Sequence variants of a minibinder against a Photobacterium protein

The target is the bulb-type lectin domain-containing protein from Photobacterium.

Target sequence: MKKIYHLILLAILCSNNAFADGNVWLNSNNKSITPNAIIKNNQIWLPTNQTQTPNFIIYHQMDKNKVIQALTNNQGVIVIKSNQLWINETSAQPPFAILRSGNQIWLQDNHGTVANAVIKRDGTLWLSSNNSTIANAYIEGNNQRQDGFIIAALLLSQQL

Starting binder sequence: MSEDEEDEEFRKALIKLAEKRIKQQVDYVYENAGGLIQNVKEFIAEVKAKDPDSPKNKKAFKETAKDIMDQYNELKKAMKQLKFLLSLLKILLQ

The two are predicted to dock like this:
């Protein structure tokens, strides 16, 4: 009897990898020794952070009270839902950025024909302003599409 | 407290944990499904709006279709995980 309950507990605990985790290297085409950001457990950690709290918290639903609580604790807040992303907002209107087909990131106010950023299949992230051969970020993780969307939004909002 | 009472308390705690994890997984499935649907709608609109005989457009269509297929495969994995969590809850409720 009791062994099956322990197995069930272990199975539930091992199932907690439902959302994107990843390592991020800024201004690089590939990984190096130390990532510039770590996305884990719906949290974003920067290497200069000496505190026990993450630099950003990721929510998957707009919850005004949770957003206010995090902002009051000097934590950035990212809300992602249905390919839409908000930064430090307590209401869902309008999103800061939209993730479209082709891994394209579009700011809400972009009425042009060129996406503000693109996440390539090799894990590199490119802002439209980048004229160099070095990507704005390299992302390694279990969901580069979602991690790239987050990092692109943070770069475009100058939060990184 | 007897061993049977300890086992019953542990089972009840596991049920609560499984329910919490299932809710998280349902939210994840919902978001992935929503994103997939939106990307398919945008892809169809793009195909209607652009010249299908252009080599540039053909390449872009193939890349987008592959991205959509990858997203669909992620949704399938997420749904399999949800099914697994539900089977664990089913065992606990027996």
């Amino acid at each position: 009897m009791k062994k099956i309950y322990h197995l069930i507990l272990l199975a539930i605990l091992c199932s907690n990898n439902a959302f994107a985790d990843g390592n991020v290297w800024l201004n690089s085409n590939n990984k190096s020794i130390t990532p510039n950001a770590i996305i884990k457990n719906n949290q974003i950690w920067l290497p200069t952070n000496q505190t026990q709290t993450p630099n950003f918290i990721i929510y998957h639903q707009m919850d005004k009270n949770k957003v206010i609580q995090a902002l009051t604790n000097n934590q950035g807040v990212i809300v992602i839902k249905s390919n839409q992303l908000w930064i430090n907002e307590t209401s869902a209107q309008p999103p800061f950025a939209i993730l479209r087909s082709g891994n394209q990131i579009w700011l809400q106010d972009n009425h042009g024909t060129v996406a503000n950023a693109v996440i390539k299949r090799d894990g590199t992230l490119w802002l439209s302003s980048n004229n160099s051969t070095i990507a704005n970020a390299y992302i390694e993780g279990n969901n580069q599409r979602q991690d790239g969307f987050i990092i692109a939004a943070l770069l475009l909002s100058q939060q990184l | 407290m007897s061993e049977d009472e300890e086992d019953e308390e542990f089972r009840k705690a596991l049920i609560k944990l499984a329910e919490k994890r299932i809710k998280q997984q349902v939210d994840y499935v919902y978001e992935n499904a929503g994103g997939l649907i939106q990307n398919v709608k945008e892809f169809i609109a793009e195909v209607k709006a652009k010249d299908p005989d252009s080599p540039k457009n053909k390449k872009a269509f193939k890349e987008t279709a592959k991205d959509i297929m990858d997203q669909y495969n992620e949704l399938k994995k997420a749904m399999k995980q949800l099914k697994f969590l539900l089977s664990l809850l089913k065992i606990l409720l027996q």

Every structure and binding outcome described here is a computational prediction, not a measurement.

1. N39E, in the binder's first helix, scores level with the starting design, which remains the template, the best design so far. Asn39 hydrogen-bonds to target Arg145, whereas Glu39 forms a salt bridge with it and rests against target Ser101. Pairing opposite charges brings no net benefit, perhaps because the carboxylate must shed water to do so.

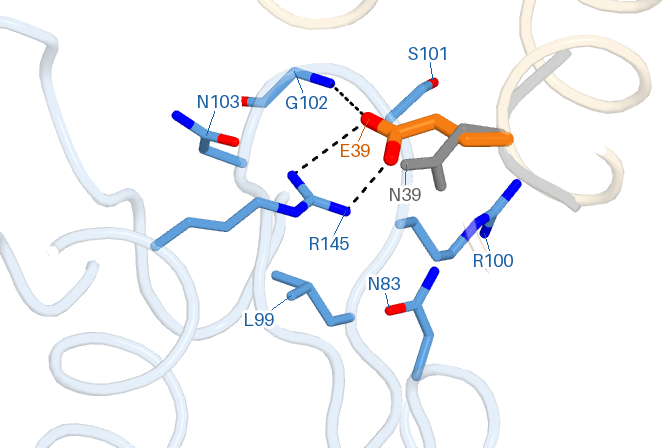
N39E near target Ser101 and Arg145, with the old side chain in gray, the new one in orange and target residues in blue. Dashes in these pictures mark polar contacts in a single prediction; the text follows the consensus of the predictions, so the two can differ.

2. F10M, also in the first helix, leaves the score essentially unchanged and is not kept. Phe10 lies against Tyr5 and Leu9 of the target's N-terminal helix. Methionine keeps both contacts and also reaches target Met1, suggesting that either large nonpolar side chain can cover this patch.

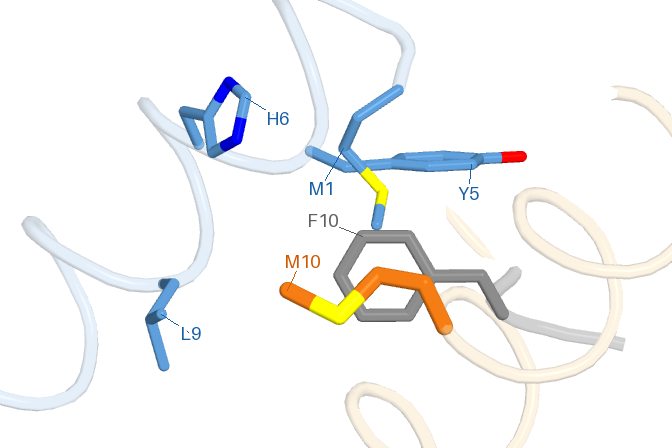
F10M with target Met1, Tyr5, His6 and Leu9.

3. With E3D, near the binder's N-terminus, the variant ties with the template, and Glu3 stays. Neither acid makes a lasting contact with the target, so shortening the side chain has little to alter.

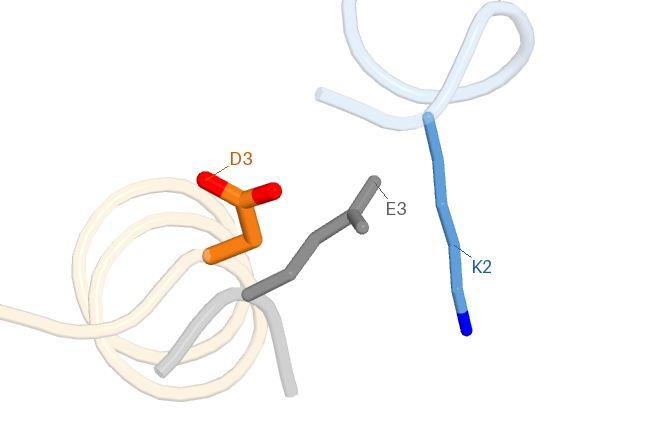
E3D shown with target Lys2.

4. Y28F, in the first helix, is neither superior nor inferior by the score, so tyrosine is retained. Both rings meet target Ala18 and Phe19, and phenylalanine also touches target Asn17. In this template, the hydroxyl appears dispensable.

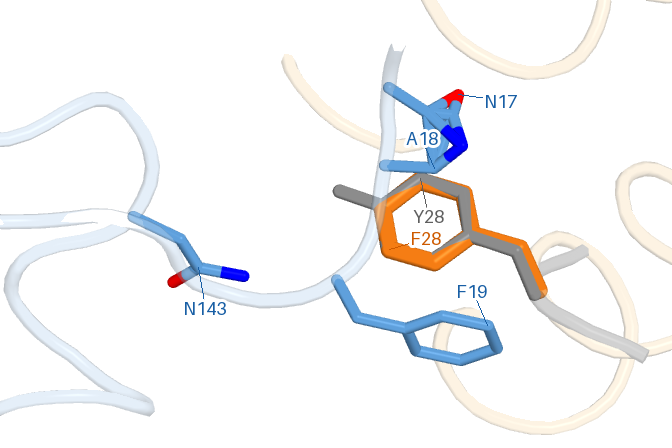
Y28F with target Asn17, Ala18, Phe19 and Asn143.

5. E74H, in the second helix, is superior by the score and enters the template. Glu74 has no stable partner, but His74 sits against target Phe19 and hydrogen-bonds to target Asn143. An imidazole ring offers both a flat face and polar nitrogens, which may suit this mixed surface. Elsewhere, binder Ala78 gains contact with target Phe19, binder Tyr28 reaches target His60, and binder Glu42 forms a salt bridge with target Arg100.

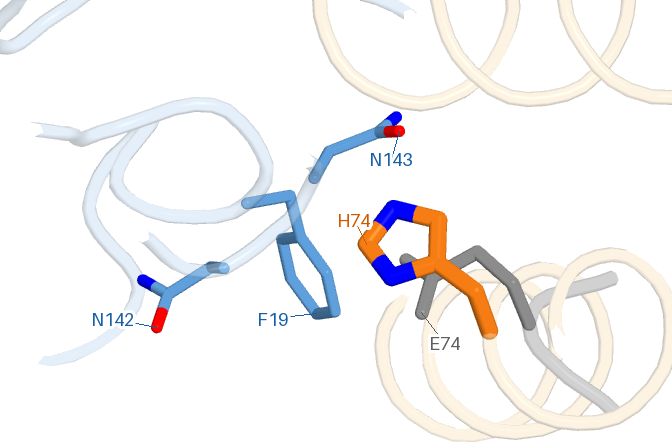
E74H with target Phe19, Asn142 and Asn143.

6. N32E, in the first helix, scores on a par with the new template and is set aside. Asn32 only grazes target Asn143 and Gln146, while Glu32 hydrogen-bonds to both and makes a salt bridge with target Arg145. However, binder Arg21 and Tyr28 lose hydrogen bonds to the target backbone at Asn16 and Phe19, and binder Ala78 parts from that phenylalanine. The gains and losses may cancel.

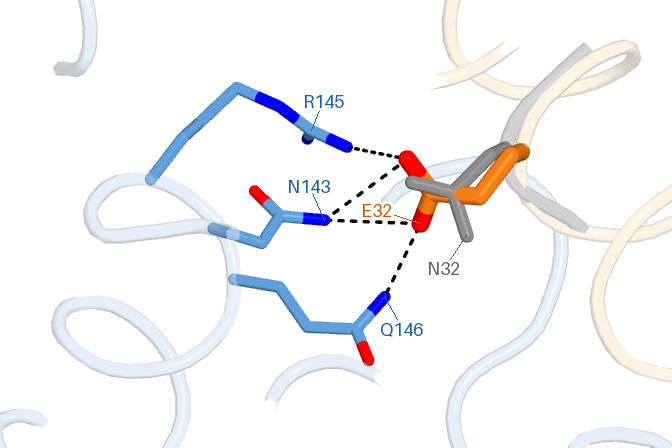
N32E with target Asn143, Arg145 and Gln146.

7. Q25V, in the first helix, proves inferior by the score, and Gln25 stays. Valine fits against target Phe19, which glutamine hardly reaches. Meanwhile binder Arg21 loses its packing against target Ser15 and its hydrogen bonds to the backbone of Ser15 and Asn16. Those losses may contribute, as may the poor helix-forming tendency of beta-branched valine.

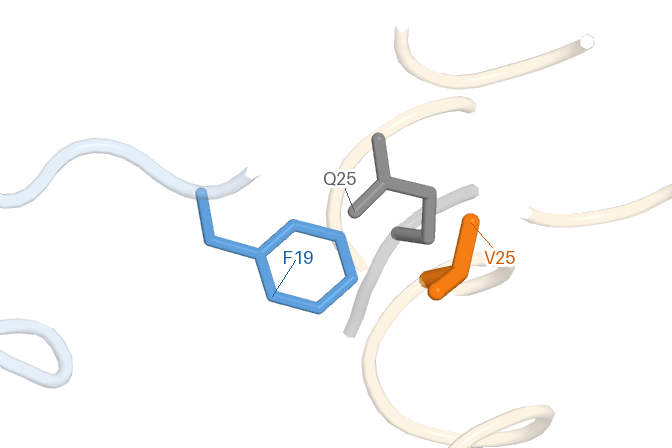
Q25V beside target Phe19.

8. The first-helix edit R11A gives a variant that is superior by the score, so the template now carries R11A/E74H. Arginine and alanine both contact target Tyr5, and the small, helix-favoring alanine may do so at lower cost than a long, flexible, charged chain. Binder Asp27 gains a hydrogen bond to target Gln61, and binder Tyr28 engages target Ala18 and the Ala20 backbone. Binder Arg21 loses the same contacts as with Q25V, so that loss alone cannot decide the outcome.

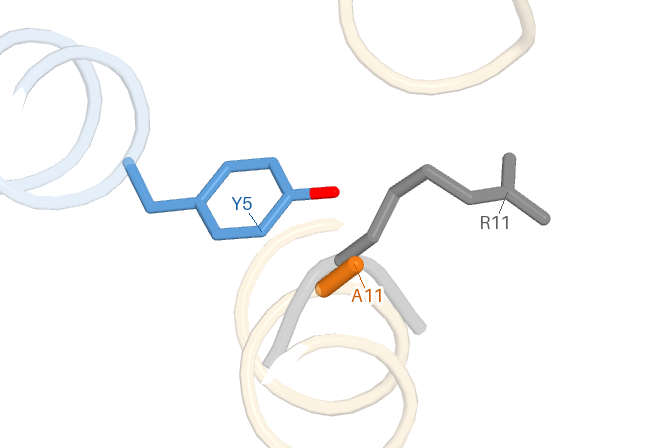
R11A beside target Tyr5.

9. N32E, repeated on the updated template, is inferior by the score and is dropped. Here Asn32 already hydrogen-bonds to target Asn143, and glutamate merely reproduces that bond. Although some contacts form elsewhere, binder Glu31 loses hydrogen bonds to target His60 and Gln146, possibly through repulsion between the adjacent acids. In variant 6 the same edit added direct contacts that may have offset its costs, whereas here it adds none.

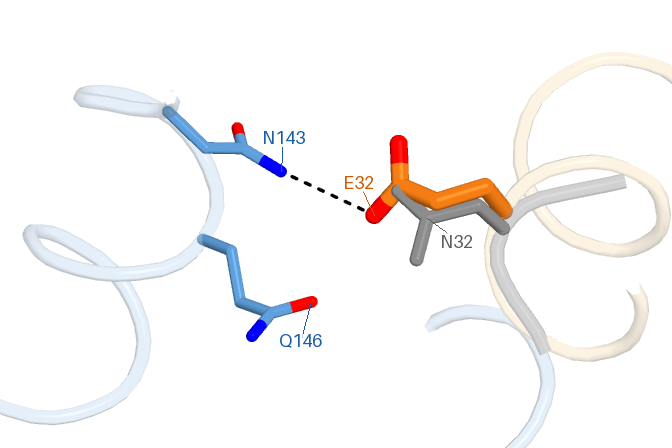
N32E with target Asn143 and Gln146.

10. By the score, E31S in the first helix is superior, and it is carried forward. Glu31 hydrogen-bonds to target His60 and Gln146 and lies against His60, Ile80 and Lys81. Ser31 still touches target His60 but bonds to the target backbone at Ile80 and Ser82, and its own backbone also pairs with that of Ser82. The shorter side chain probably lets the helix settle closer. Binder Gln24 also gains a hydrogen bond to target Asn17, while the Asp27 and Tyr28 contacts gained with R11A give way to others nearby.

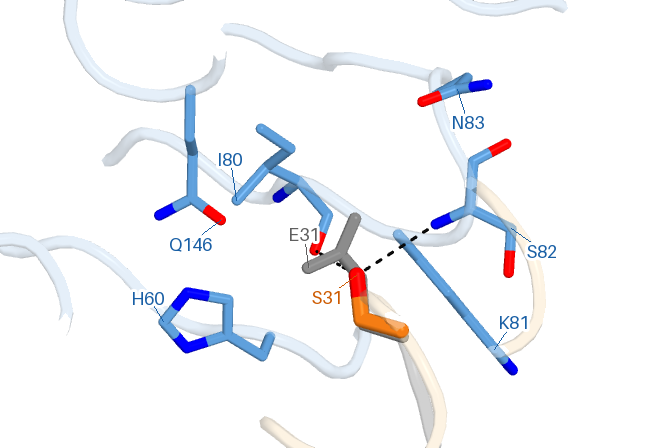
E31S with target His60, Ile80, Lys81, Ser82 and Gln146.

11. L92G, near the end of the second helix, makes no appreciable difference to the score, and leucine remains. Leu92 covers target Tyr5 and Ile8, whereas glycine holds no persistent contact. This packing seems expendable, perhaps because other binder residues also cover both side chains.

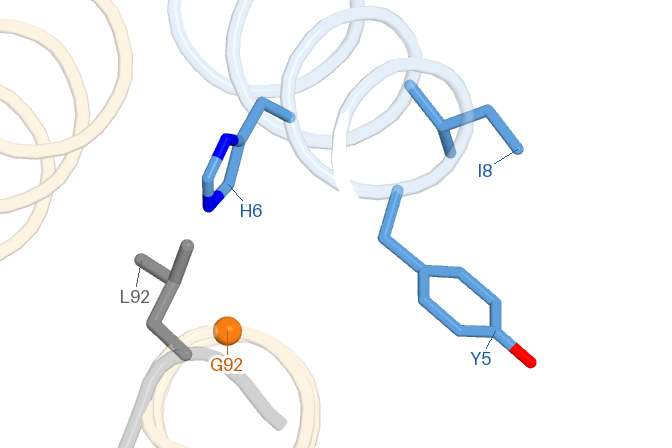
L92G with target Tyr5, His6 and Ile8.

12. R21Y, in the first helix, roughly matches the template's score and is not adopted. Arg21 hydrogen-bonds to target Asn17 and the backbone of Ser15 and Asn16. Tyrosine instead leans on target Ile12, and neighboring hydrogen bonds rearrange. Nonpolar packing appears to be an even trade for the polar contacts.

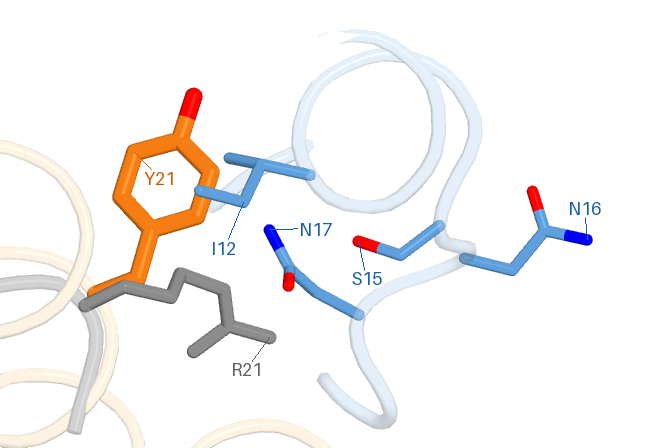
R21Y with target Ile12, Ser15, Asn16 and Asn17.

13. D67S, in the second helix, is far inferior by the score and is discarded. Asp67 forms a salt bridge with target Arg121 and a hydrogen bond with target Asn103. The variant yields no reliable model of the complex, so its contacts cannot be read. Serine is shorter and uncharged, which suggests that the carboxylate anchors the binder here.

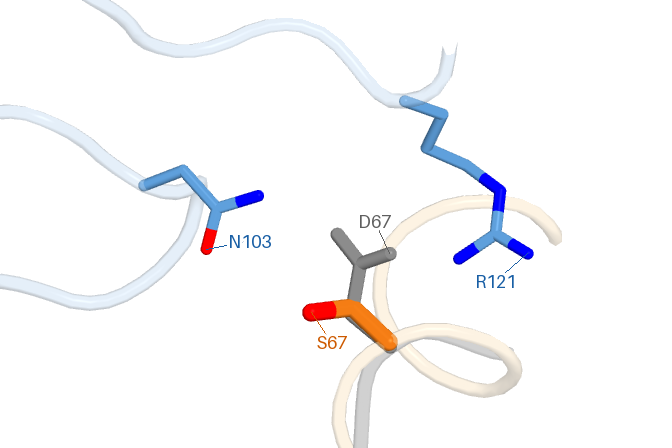
D67S laid onto the template's pose, with target Asn103 and Arg121.

14. The score holds steady with K77A, in the second helix, and the template keeps Lys77. Both lysine and alanine only skim target Phe19, so trimming this side chain seems to remove little from the interface.

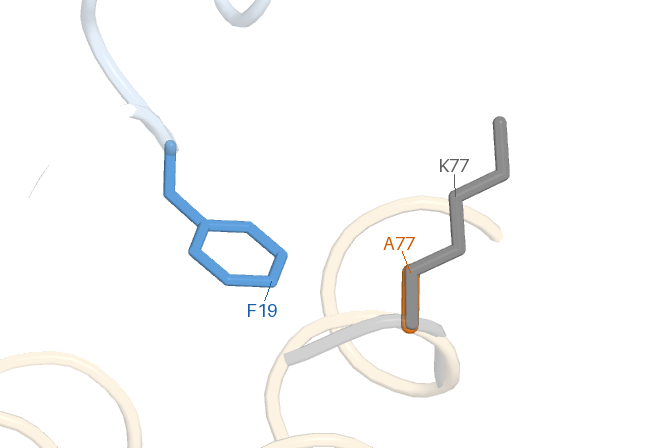
K77A shown with target Phe19.

15. Y30D, in the first helix, is comparable to the template by the score and is left out. Tyr30 rests on target Lys81, while aspartate scarcely reaches that lysine or the adjacent Ser82. The ring's contact appears minor, and placing an acid near a lysine does not guarantee a salt bridge.

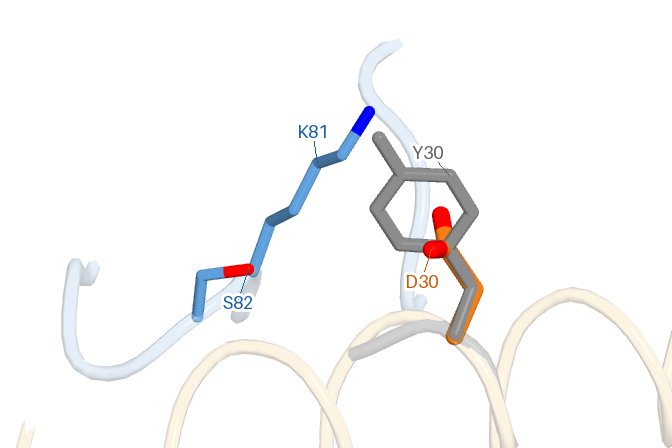
Y30D with target Lys81 and Ser82.

16. D7Y, early in the first helix, scores about even, leaving the template as it is. Asp7 only brushes target Met1, Lys2 and Tyr5. The new tyrosine lies against target Lys2, which also gains a salt bridge with binder Glu3. Losses farther along, including the bond between binder Gln24 and target Asn17, may balance these additions.

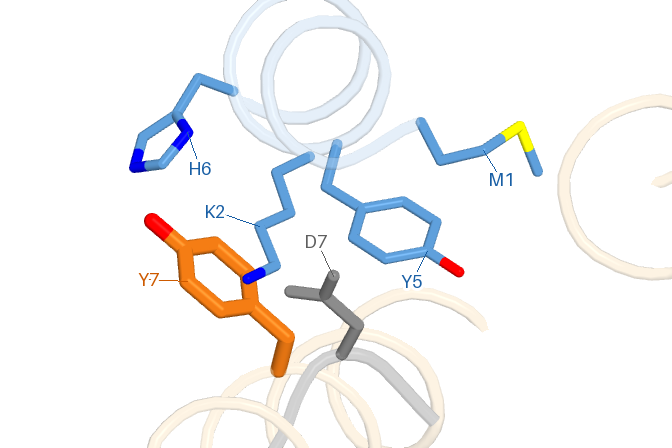
D7Y with target Met1, Lys2, Tyr5 and His6.

The best design overall is variant 10, which carries R11A/E31S/E74H. It is far superior to the starting design by the score, and its interface is predicted with confidence.

Final binder sequence: MSEDEEDEEFAKALIKLAEKRIKQQVDYVYSNAGGLIQNVKEFIAEVKAKDPDSPKNKKAFKETAKDIMDQYNHLKKAMKQLKFLLSLLKILLQ

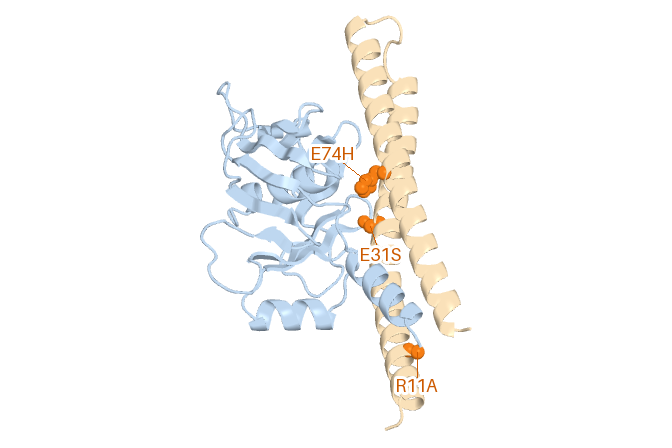
The final complex, with the target in pale blue, the binder in pale orange and the R11A/E31S/E74H side chains as orange spheres.

Against this target, the predictions favor keeping binder Asp67, which bonds to target Asn103 and joins binder Asp70 in pairing with target Arg121. They also favor a small polar serine at binder position 31 to meet the target backbone at Ile80 and Ser82, a histidine at 74 to span target Phe19 and the Asn142–Asn143 loop, and a compact alanine at 11 against target Tyr5.

In the model, binder Phe10, Leu14, Leu17, Phe84, Leu88 and Ile91 provide a nonpolar face for the target's N-terminal helix. Of these, only position 10 is varied, and it accepts methionine. Binder position 28 meets target Phe19 with an aromatic ring, while positions 3, 7, 21, 30, 39, 77 and 92 tolerate the replacements tried without benefit. The predictions disfavor serine at 67, valine at 25 and, once Ala11 is present, glutamate at 32. An added salt bridge or hydrophobic contact does not by itself improve predicted binding, so each edit is best judged across the whole interface of the current template.